Client: My target is an NAD(P)H-dependent oxidoreductase from Pseudomonadota. The site is mostly helical, with a short adjoining loop.

The target sequence is: MITKQSIIEAYKWRHACKEFIAGQKISEEEIKFLLDTISLSPSSFGLQPYDVFVLSNQELLKELHPHMWGAQKQLFSASHVLMFAARKDVTVDDDYFHYVMRDIQQAPAEVVELYTGLVKEHQLREVKISESSRYLVEWAAKQAYIALGNLMTAAAMIAIDSCPVEGFISDEINQILLEHQVLDPEKYQIAVFCFLGYRLNEPVRPKTRRPIENLVKFIN

My starting minibinder, 63 residues long, is: MTREEEVEVFERLARKHHPDQSDAQIQELVRAFERALGWVGTPFTEREVLAAMQFMAKKAFNL

Predicted starting complex, target first:
Amino acid sequence: MITKQSIIEAYKWRHACKEFIAGQKISEEEIKFLLDTISLSPSSFGLQPYDVFVLSNQELLKELHPHMWGAQKQLFSASHVLMFAARKDVTVDDDYFHYVMRDIQQAPAEVVELYTGLVKEHQLREVKISESSRYLVEWAAKQAYIALGNLMTAAAMIAIDSCPVEGFISDEINQILLEHQVLDPEKYQIAVFCFLGYRLNEPVRPKTRRPIENLVKFIN
Amino acid sequence: MTREEEVEVFERLARKHHPDQSDAQIQELVRAFERALGWVGTPFTEREVLAAMQFMAKKAFNL
């Protein structure tokens, strides 16, 4: 286990990197490691109701660029461009749920049926997300954000910079991705992009965060 | 609920909702639930037990 101090120092070191050293690439081994941290991240019921796309097609990236107002410098300077896409309509009646339970988790038939009941009750009554496809896909996006957080932390621990980006125009991006046969907006919603690379400049300001006593409440 | 209470509730609901199934069929369903409990790390609510019973019984009794 690494030290508490080393972990905190990685959090202090990490920032939303707005421009990377163009042409300095993360090694294949380090990218495989970072992708493993995504894969090993927890999700509700182990469903992982999202996919991750590593975008390297330069023609595609040039088409996306005008519509990514939050990533103007990142998009062409980063070593890697990751897109987290949340799966729409993941319910117990969806083929994806059964794929995960049977093929990935290899659950016995009785466990599949038990989980079917639990997941249905959870989505319908406990968190009330089955009322709308919008709630379901936002729930799926929450799971992708857990993996995003783990990815950025793991990257920082090995001195790789990252920048999560929500600043894009979904309708324009969706049309381009559909035309390139990358993503079907009927089946997915883009949750977030993450750019990975090595910082061009050091951040000019220290992190600012709410004081712990403001953010955290202890209920004894 | 404790695991023991969950099994008791499951059996009661199974008998209530499937009165035409034999005791042997109900007991087999209950044992399947007991085996599956090891896959779930959190206690069930009674409503969750009902939902689990309905889906498990539908499969087991070919309903």
């Amino acid at each position: 286990m690494i030290t508490k101090q080393s972990i905190i120092e990685a959090y202090k070191w990490r920032h939303a990197c707005k421009e990377f050293i163009a042409g300095q690439k993360i090694s294949e081994e380090e990218i495989k490691f970072l992708l493993d941290t995504i894969s090993l991240s927890p999700s509700s019921f182990g469903l992982q109701p999202y996919d991750v796309f590593v975008l390297s097609n330069q023609e595609l990236l040039k088409e996306l660029h005008p519509h990514m107002w939050g990533a103007q410098k990142q998009l062409f300077s980063a070593s890697h461009v990751l897109m987290f896409a949340a799966r729409k309509d993941v319910t117990v009646d969806d083929d994806y749920f059964h794929y995960v339970m049977r093929d990935i988790q290899q659950a016995p038939a009785e466990v599949v049926e038990l989980y079917t009941g639990l997941v249905k009750e959870h989505q319908l009554r406990e968190v009330k997300i089955s009322e709308s496809s919008r709630y379901l896909v936002e729930w799926a996006a929450k799971q992708a954000y857990i993996a995003l957080g783990n990815l950025m932390t793991a990257a920082a621990m090995i001195a790789i910079d990252s920048c999560p980006v929500e600043g894009f125009i979904s309708d324009e991006i969706n049309q381009i991705l559909l035309e390139h046969q990358v993503l079907d907006p009927e089946k997915y919603q883009i949750a977030v992009f993450c750019f990975l690379g090595y910082r061009l400049n050091e951040p000019v300001r220290p992190k600012t965060r709410r004081p712990i006593e403001n953010l955290v409440k202890f209920i004894n | 609920m404790t695991r023991e209470e969950e099994v008791e509730v499951f059996e009661r609901l199974a008998r209530k909702h499937h009165p035409d199934q034999s005791d042997a069929q109900i007991q087999e369903l209950v044992r399947a639930f007991e085996r599956a409990l090891g896959w779930v790390g959190t206690p069930f609510t009674e409503r969750e037990v009902l939902a689990a019973m309905q889906f498990m019984a539908k499969k087991a009794f070919n309903l």

How do the two fit together?

Consultant: All the structures and binding effects here come from computed models of the complex, not from measurements. Binder helix 2 lays F33, A36 and W39 against a nonpolar patch that includes the target's P108, V111 and L114, while its R35 pairs with target E110. V40 and F44, in the following binder loop, reach target L118. Binder helix 3 runs along the target from E113 to E126.

Client: Is F55A an upgrade over the starting sequence for binding?

Consultant: Yes, it's a predicted upgrade. On binder helix 3, F55 lies against the target's E113, T116, G117 and K120, whereas alanine touches only T116. Nearby, binder A51 gains contact with target E121, and binder A52 eases away from target L114. The ring may hold the helices at an awkward spacing despite touching more residues. This design becomes the parent sequence, the one we build on and compare against.

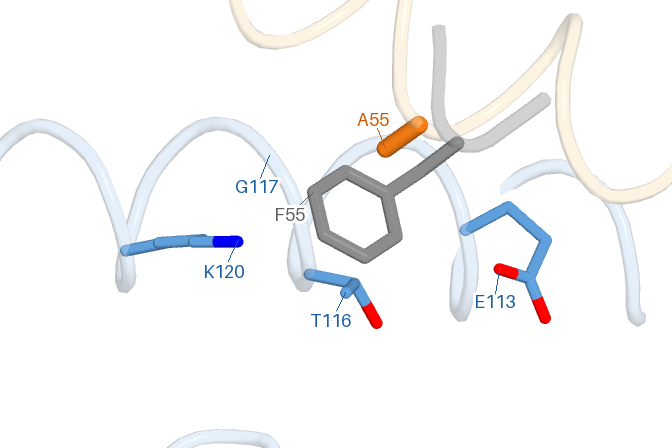
F55A beside target E113, T116, G117 and K120, with the old side chain in gray, the new one in orange and target residues in blue. In every panel, a dashed line is a polar contact in that particular model; the description keeps to bonds found in a majority of the models.

Client: Determine whether binding rises after A52L.

Consultant: No, predicted binding falls sharply. A52, on binder helix 3, only grazes the target's L114, G117 and L118. With leucine, the binder has no reliable placement on the target, so there are no new contacts to read. My inference is that the gap is too narrow for a branched side chain, however well it matches the nonpolar surroundings. We keep A52.

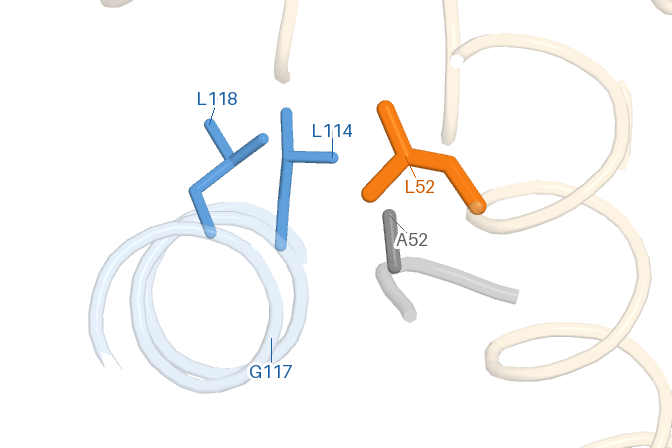
A52L with target L114, G117 and L118.

Client: Good or bad for binding: R47M/A55L?

Consultant: Bad, and by a wide margin in the prediction. In the parent sequence, R47 on helix 3 forms a salt bridge with target E121, and A55 rests on target T116. The new design yields no trustworthy bound arrangement. Methionine cannot supply the charge, and leucine adds bulk where the helices meet, but either replacement or both could be responsible. Neither is kept.

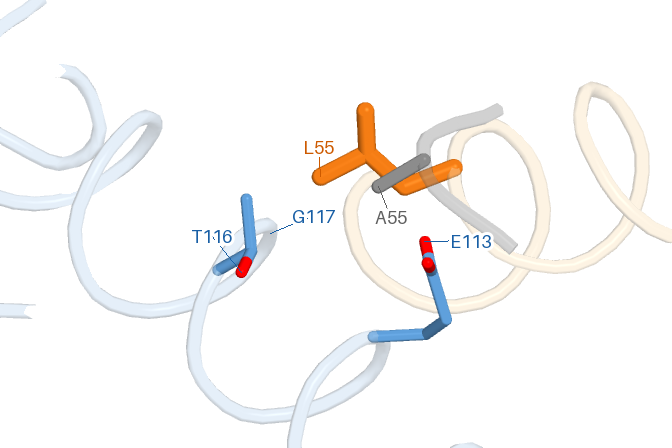
A55L with target E113, T116 and G117.

Client: Assess whether W39F damages binding to the target.

Consultant: It does; modelled binding suffers. W39, on binder helix 2, covers the target's A107, P108 and V111 and has a backbone hydrogen bond with target Y115. Phenylalanine retains P108 and V111 but loses A107 and that bond, and binder V40 comes off target L118. The smaller ring seems unable to span this junction of loop and helix. W39 stays.

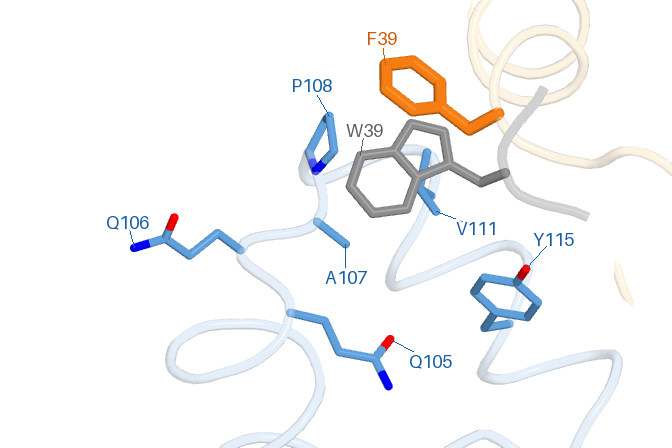
W39F with target Q105, Q106, A107, P108, V111 and Y115.

Client: What happens to binding if we go with A36L?

Consultant: Binding is predicted to get much weaker. The methyl group of A36, on binder helix 2, nestles among the target's E110, V111 and L114. With leucine there, the model cannot place the binder with any certainty. Alanine probably fills the available space already, so a longer side chain would push the helices apart. The parent sequence is unchanged.

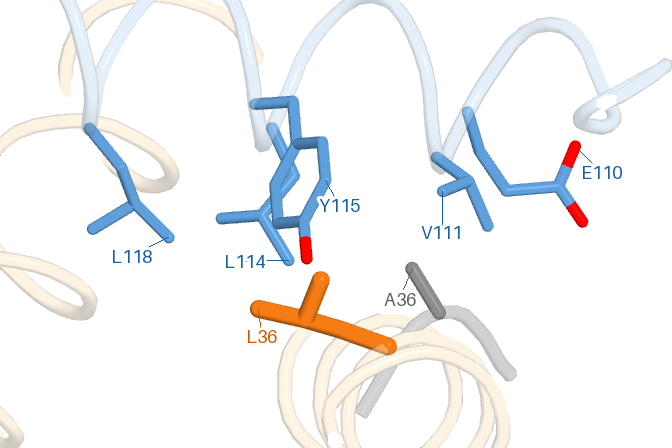
A36L with target E110, V111, L114, Y115 and L118.

Client: Is R47K an upgrade over the parent sequence?

Consultant: No, it's a predicted downgrade. Binder R47 lies along the target's E121 and R125, forming its salt bridge with E121 despite the positive charge of R125 nearby. Lysine only brushes E121, and binder V40 loses its contact with target L118. Positive charge alone appears insufficient; arginine's longer reach and broad guanidinium group probably make the pairing possible. We keep R47.

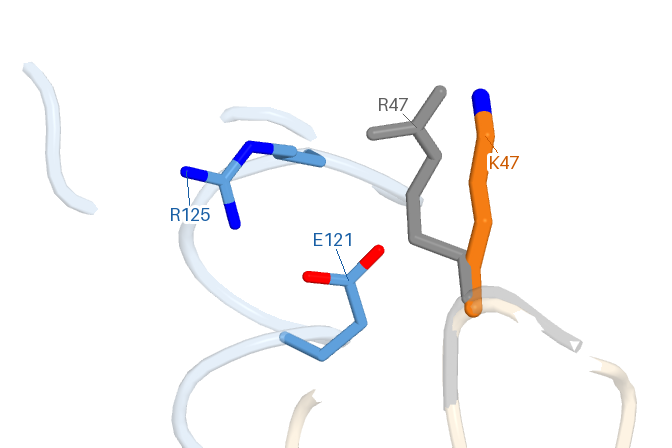
R47K with target E121 and R125.

Client: Determine whether binding rises after E48Q.

Consultant: Yes, computed binding rises a great deal. E48, on binder helix 3, sits against target L118 but brings its negative charge close to target E126. Glutamine has nearly the same shape and keeps the L118 contact, while its neutral amide forms a hydrogen bond with E126. The likely explanation is that a repulsion becomes an attraction. E48Q joins F55A in the parent sequence.

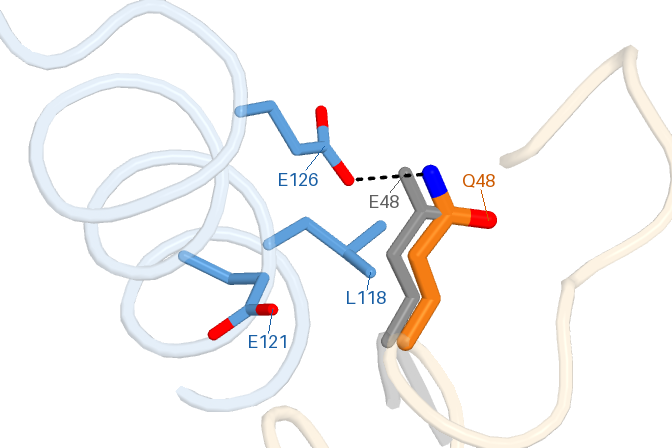
E48Q with target L118, E121 and E126.

Client: Good or bad for binding: R35V?

Consultant: Bad, according to the prediction. R35, on binder helix 2, makes a salt bridge with target E110, which the short, uncharged valine hardly reaches. The backbone hydrogen bond between binder W39 and target Y115 also disappears. That suggests the charge pair helps to seat this part of the helix. R35 stays.

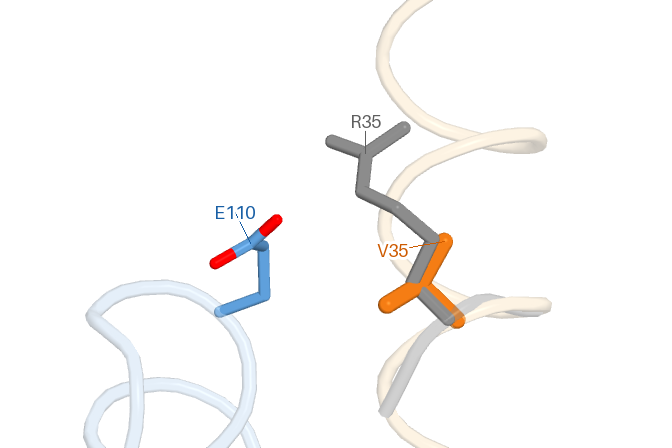
R35V with target E110.

Client: Assess whether Q48L damages binding to the target.

Consultant: It does; binding is expected to suffer. Leucine at binder position 48 still touches target L118 and adds contact with target E121, but it gives up the hydrogen bond to target E126. Both leucine and glutamine are neutral, so the comparison suggests that glutamine does more than remove a repelling charge: its polar tip seems to matter too. We keep Q48.

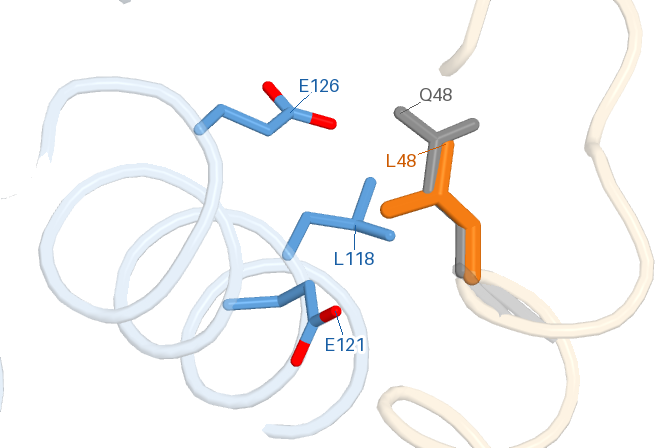
Q48L with target L118, E121 and E126.

Client: What happens to binding if we go with R35K/A51Q?

Consultant: It gets much weaker in the model. On helix 2, K35 preserves the salt bridge with target E110 and also leans against it. On helix 3, Q51 touches the target's G117 and E121, just as alanine does. These contacts don't explain the drop. Glutamine might be cramped opposite the glycine, but its effect cannot be separated from that of the lysine. Neither replacement goes forward.

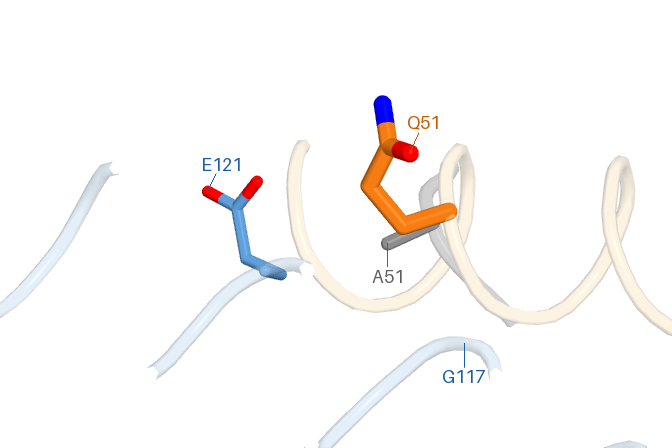
A51Q with target G117 and E121.

Client: Is Q21R/F44L an upgrade over the parent sequence for binding?

Consultant: Yes, it's an upgrade in the prediction. Both positions lie in binder loops. Position 21 has no lasting contact with the target as either glutamine or arginine. F44 touches the target's L114 and L118, while leucine touches only L118. Nothing in those contacts accounts for the gain, and neither replacement can take the credit alone. Both go forward, so the parent sequence now carries Q21R/F44L/E48Q/F55A.

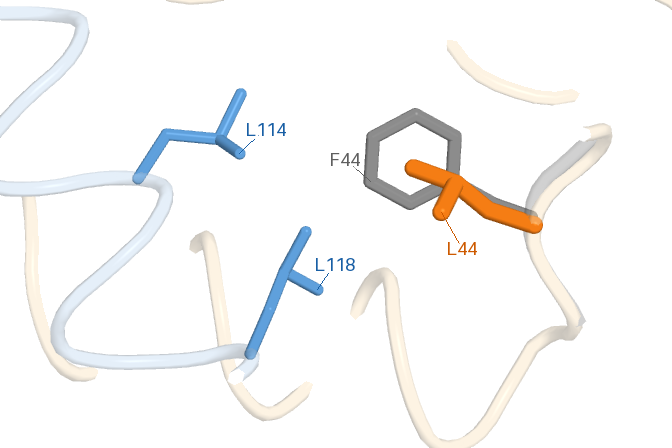
F44L with target L114 and L118.

Client: Determine whether binding rises after W39L.

Consultant: No, it's predicted to fall steeply. Leucine on binder helix 2 still meets the target's P108 and V111, but tryptophan's contact with target A107 and the backbone hydrogen bond with target Y115 are gone. Being nonpolar is apparently not enough here; the patch seems to favor a broad, flat ring system. We keep W39.

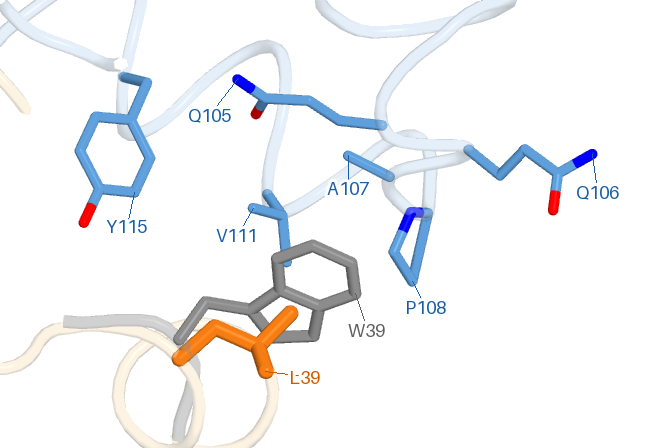
W39L with target Q105, Q106, A107, P108, V111 and Y115.

Client: Good or bad for binding: A51M/K59I?

Consultant: Very bad, as modelled. Both residues are on binder helix 3 and keep their partners: position 51 meets the target's G117 and E121, and position 59 meets target E113. The contacts therefore leave the loss unexplained. Methionine may crowd the target backbone at the glycine, and isoleucine removes a positive charge beside a glutamate, but this design cannot tell those possibilities apart. Both are dropped.

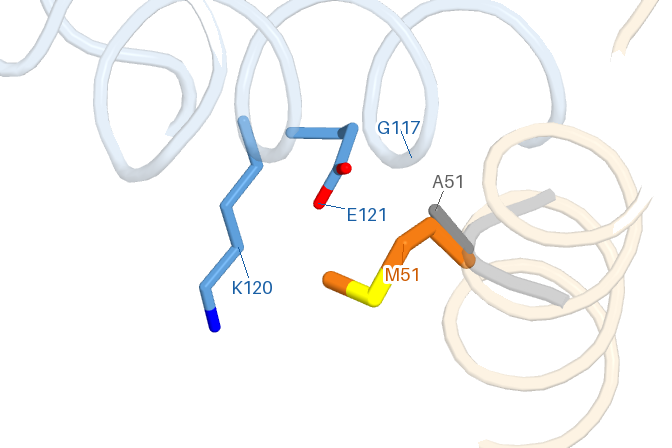
A51M with target G117, K120 and E121.

Client: Assess whether A55S damages binding to the target.

Consultant: It doesn't; predicted binding is about the same. Like alanine, serine on binder helix 3 rests against target T116, and it adds hydrogen bonding to the backbone of the target's E113 and G117. That bonding may only repay the cost of taking a hydroxyl group out of water. Either small residue seems to fit, and with no clear gain the parent sequence keeps A55.

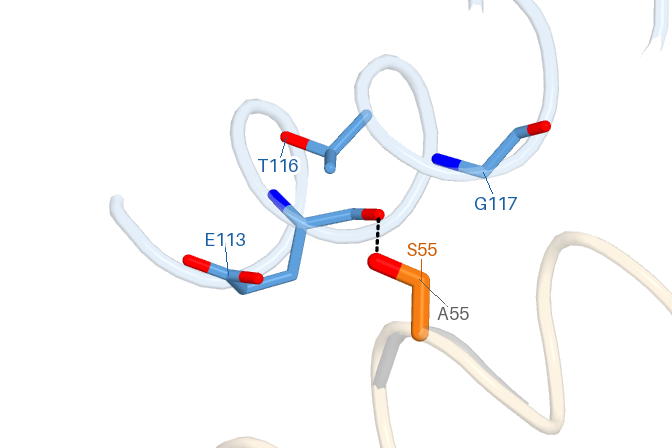
A55S with target E113, T116 and G117.

Client: What happens to binding if we go with W39F on the current parent sequence?

Consultant: Predicted binding gets weaker here too. Binder F39 touches the target's P108 and V111, and in this background the backbone hydrogen bond with target Y115 survives. Losing that bond therefore cannot be the whole explanation at this position. Every design that replaces W39 loses contact with target A107, which points to the value of tryptophan's reach toward the loop. W39 stays.

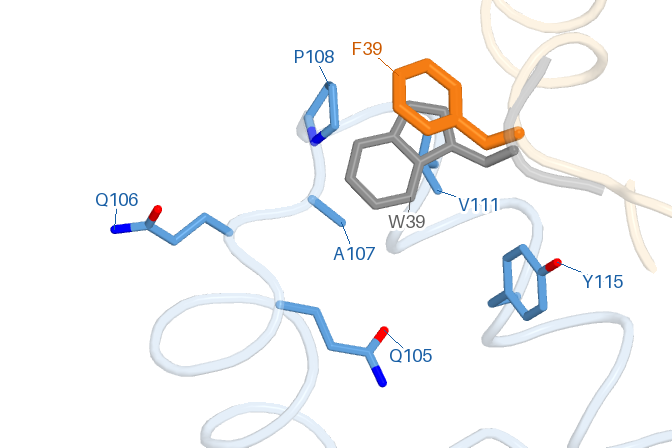
W39F with target Q105, Q106, A107, P108, V111 and Y115.

Client: Which design comes out best overall?

Consultant: The one carrying Q21R/F44L/E48Q/F55A. Its predicted binding is far better than that of the starting sequence, and its interface is modelled with confidence.

Its sequence is: MTREEEVEVFERLARKHHPDRSDAQIQELVRAFERALGWVGTPLTERQVLAAMQAMAKKAFNL

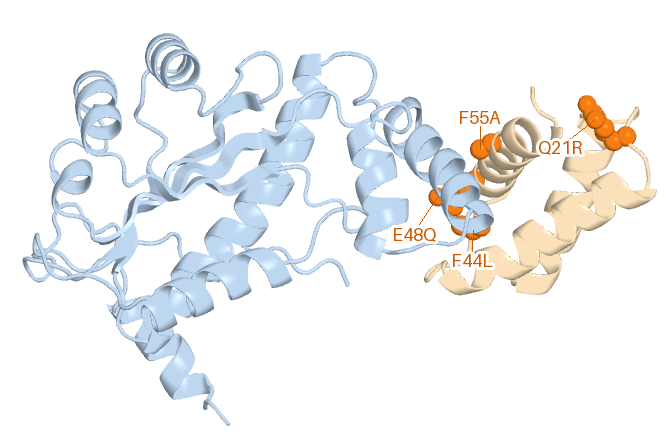
The whole final complex, with the target in pale blue, the binder in pale orange and the side chains changed by Q21R/F44L/E48Q/F55A as orange spheres.

Client: So what does this target want from a binder?

Consultant: The predictions favor a close nonpolar fit bordered by well-matched polar groups. Binder W39 covers the target's A107, P108 and V111, while binder F33, A36, V40, L44 and M56 line the strip around target L114 and L118. L44 is supported only in combination with R21.

Around that core, they favor arginine at binder positions 35 and 47, pairing with target E110 and E121, and glutamine at 48, hydrogen bonding with target E126. Where the helices come close, they favor small residues: alanine at binder positions 36 and 52, and alanine or serine at 55. Binder A51 and K59 are sensible to retain, though the evidence comes only from paired replacements.

On the binder, the predictions argue against bulk at 36, 52 or 55, a smaller side chain at 39, valine at 35, even the similarly charged lysine at 47, and an acidic or purely nonpolar residue at 48.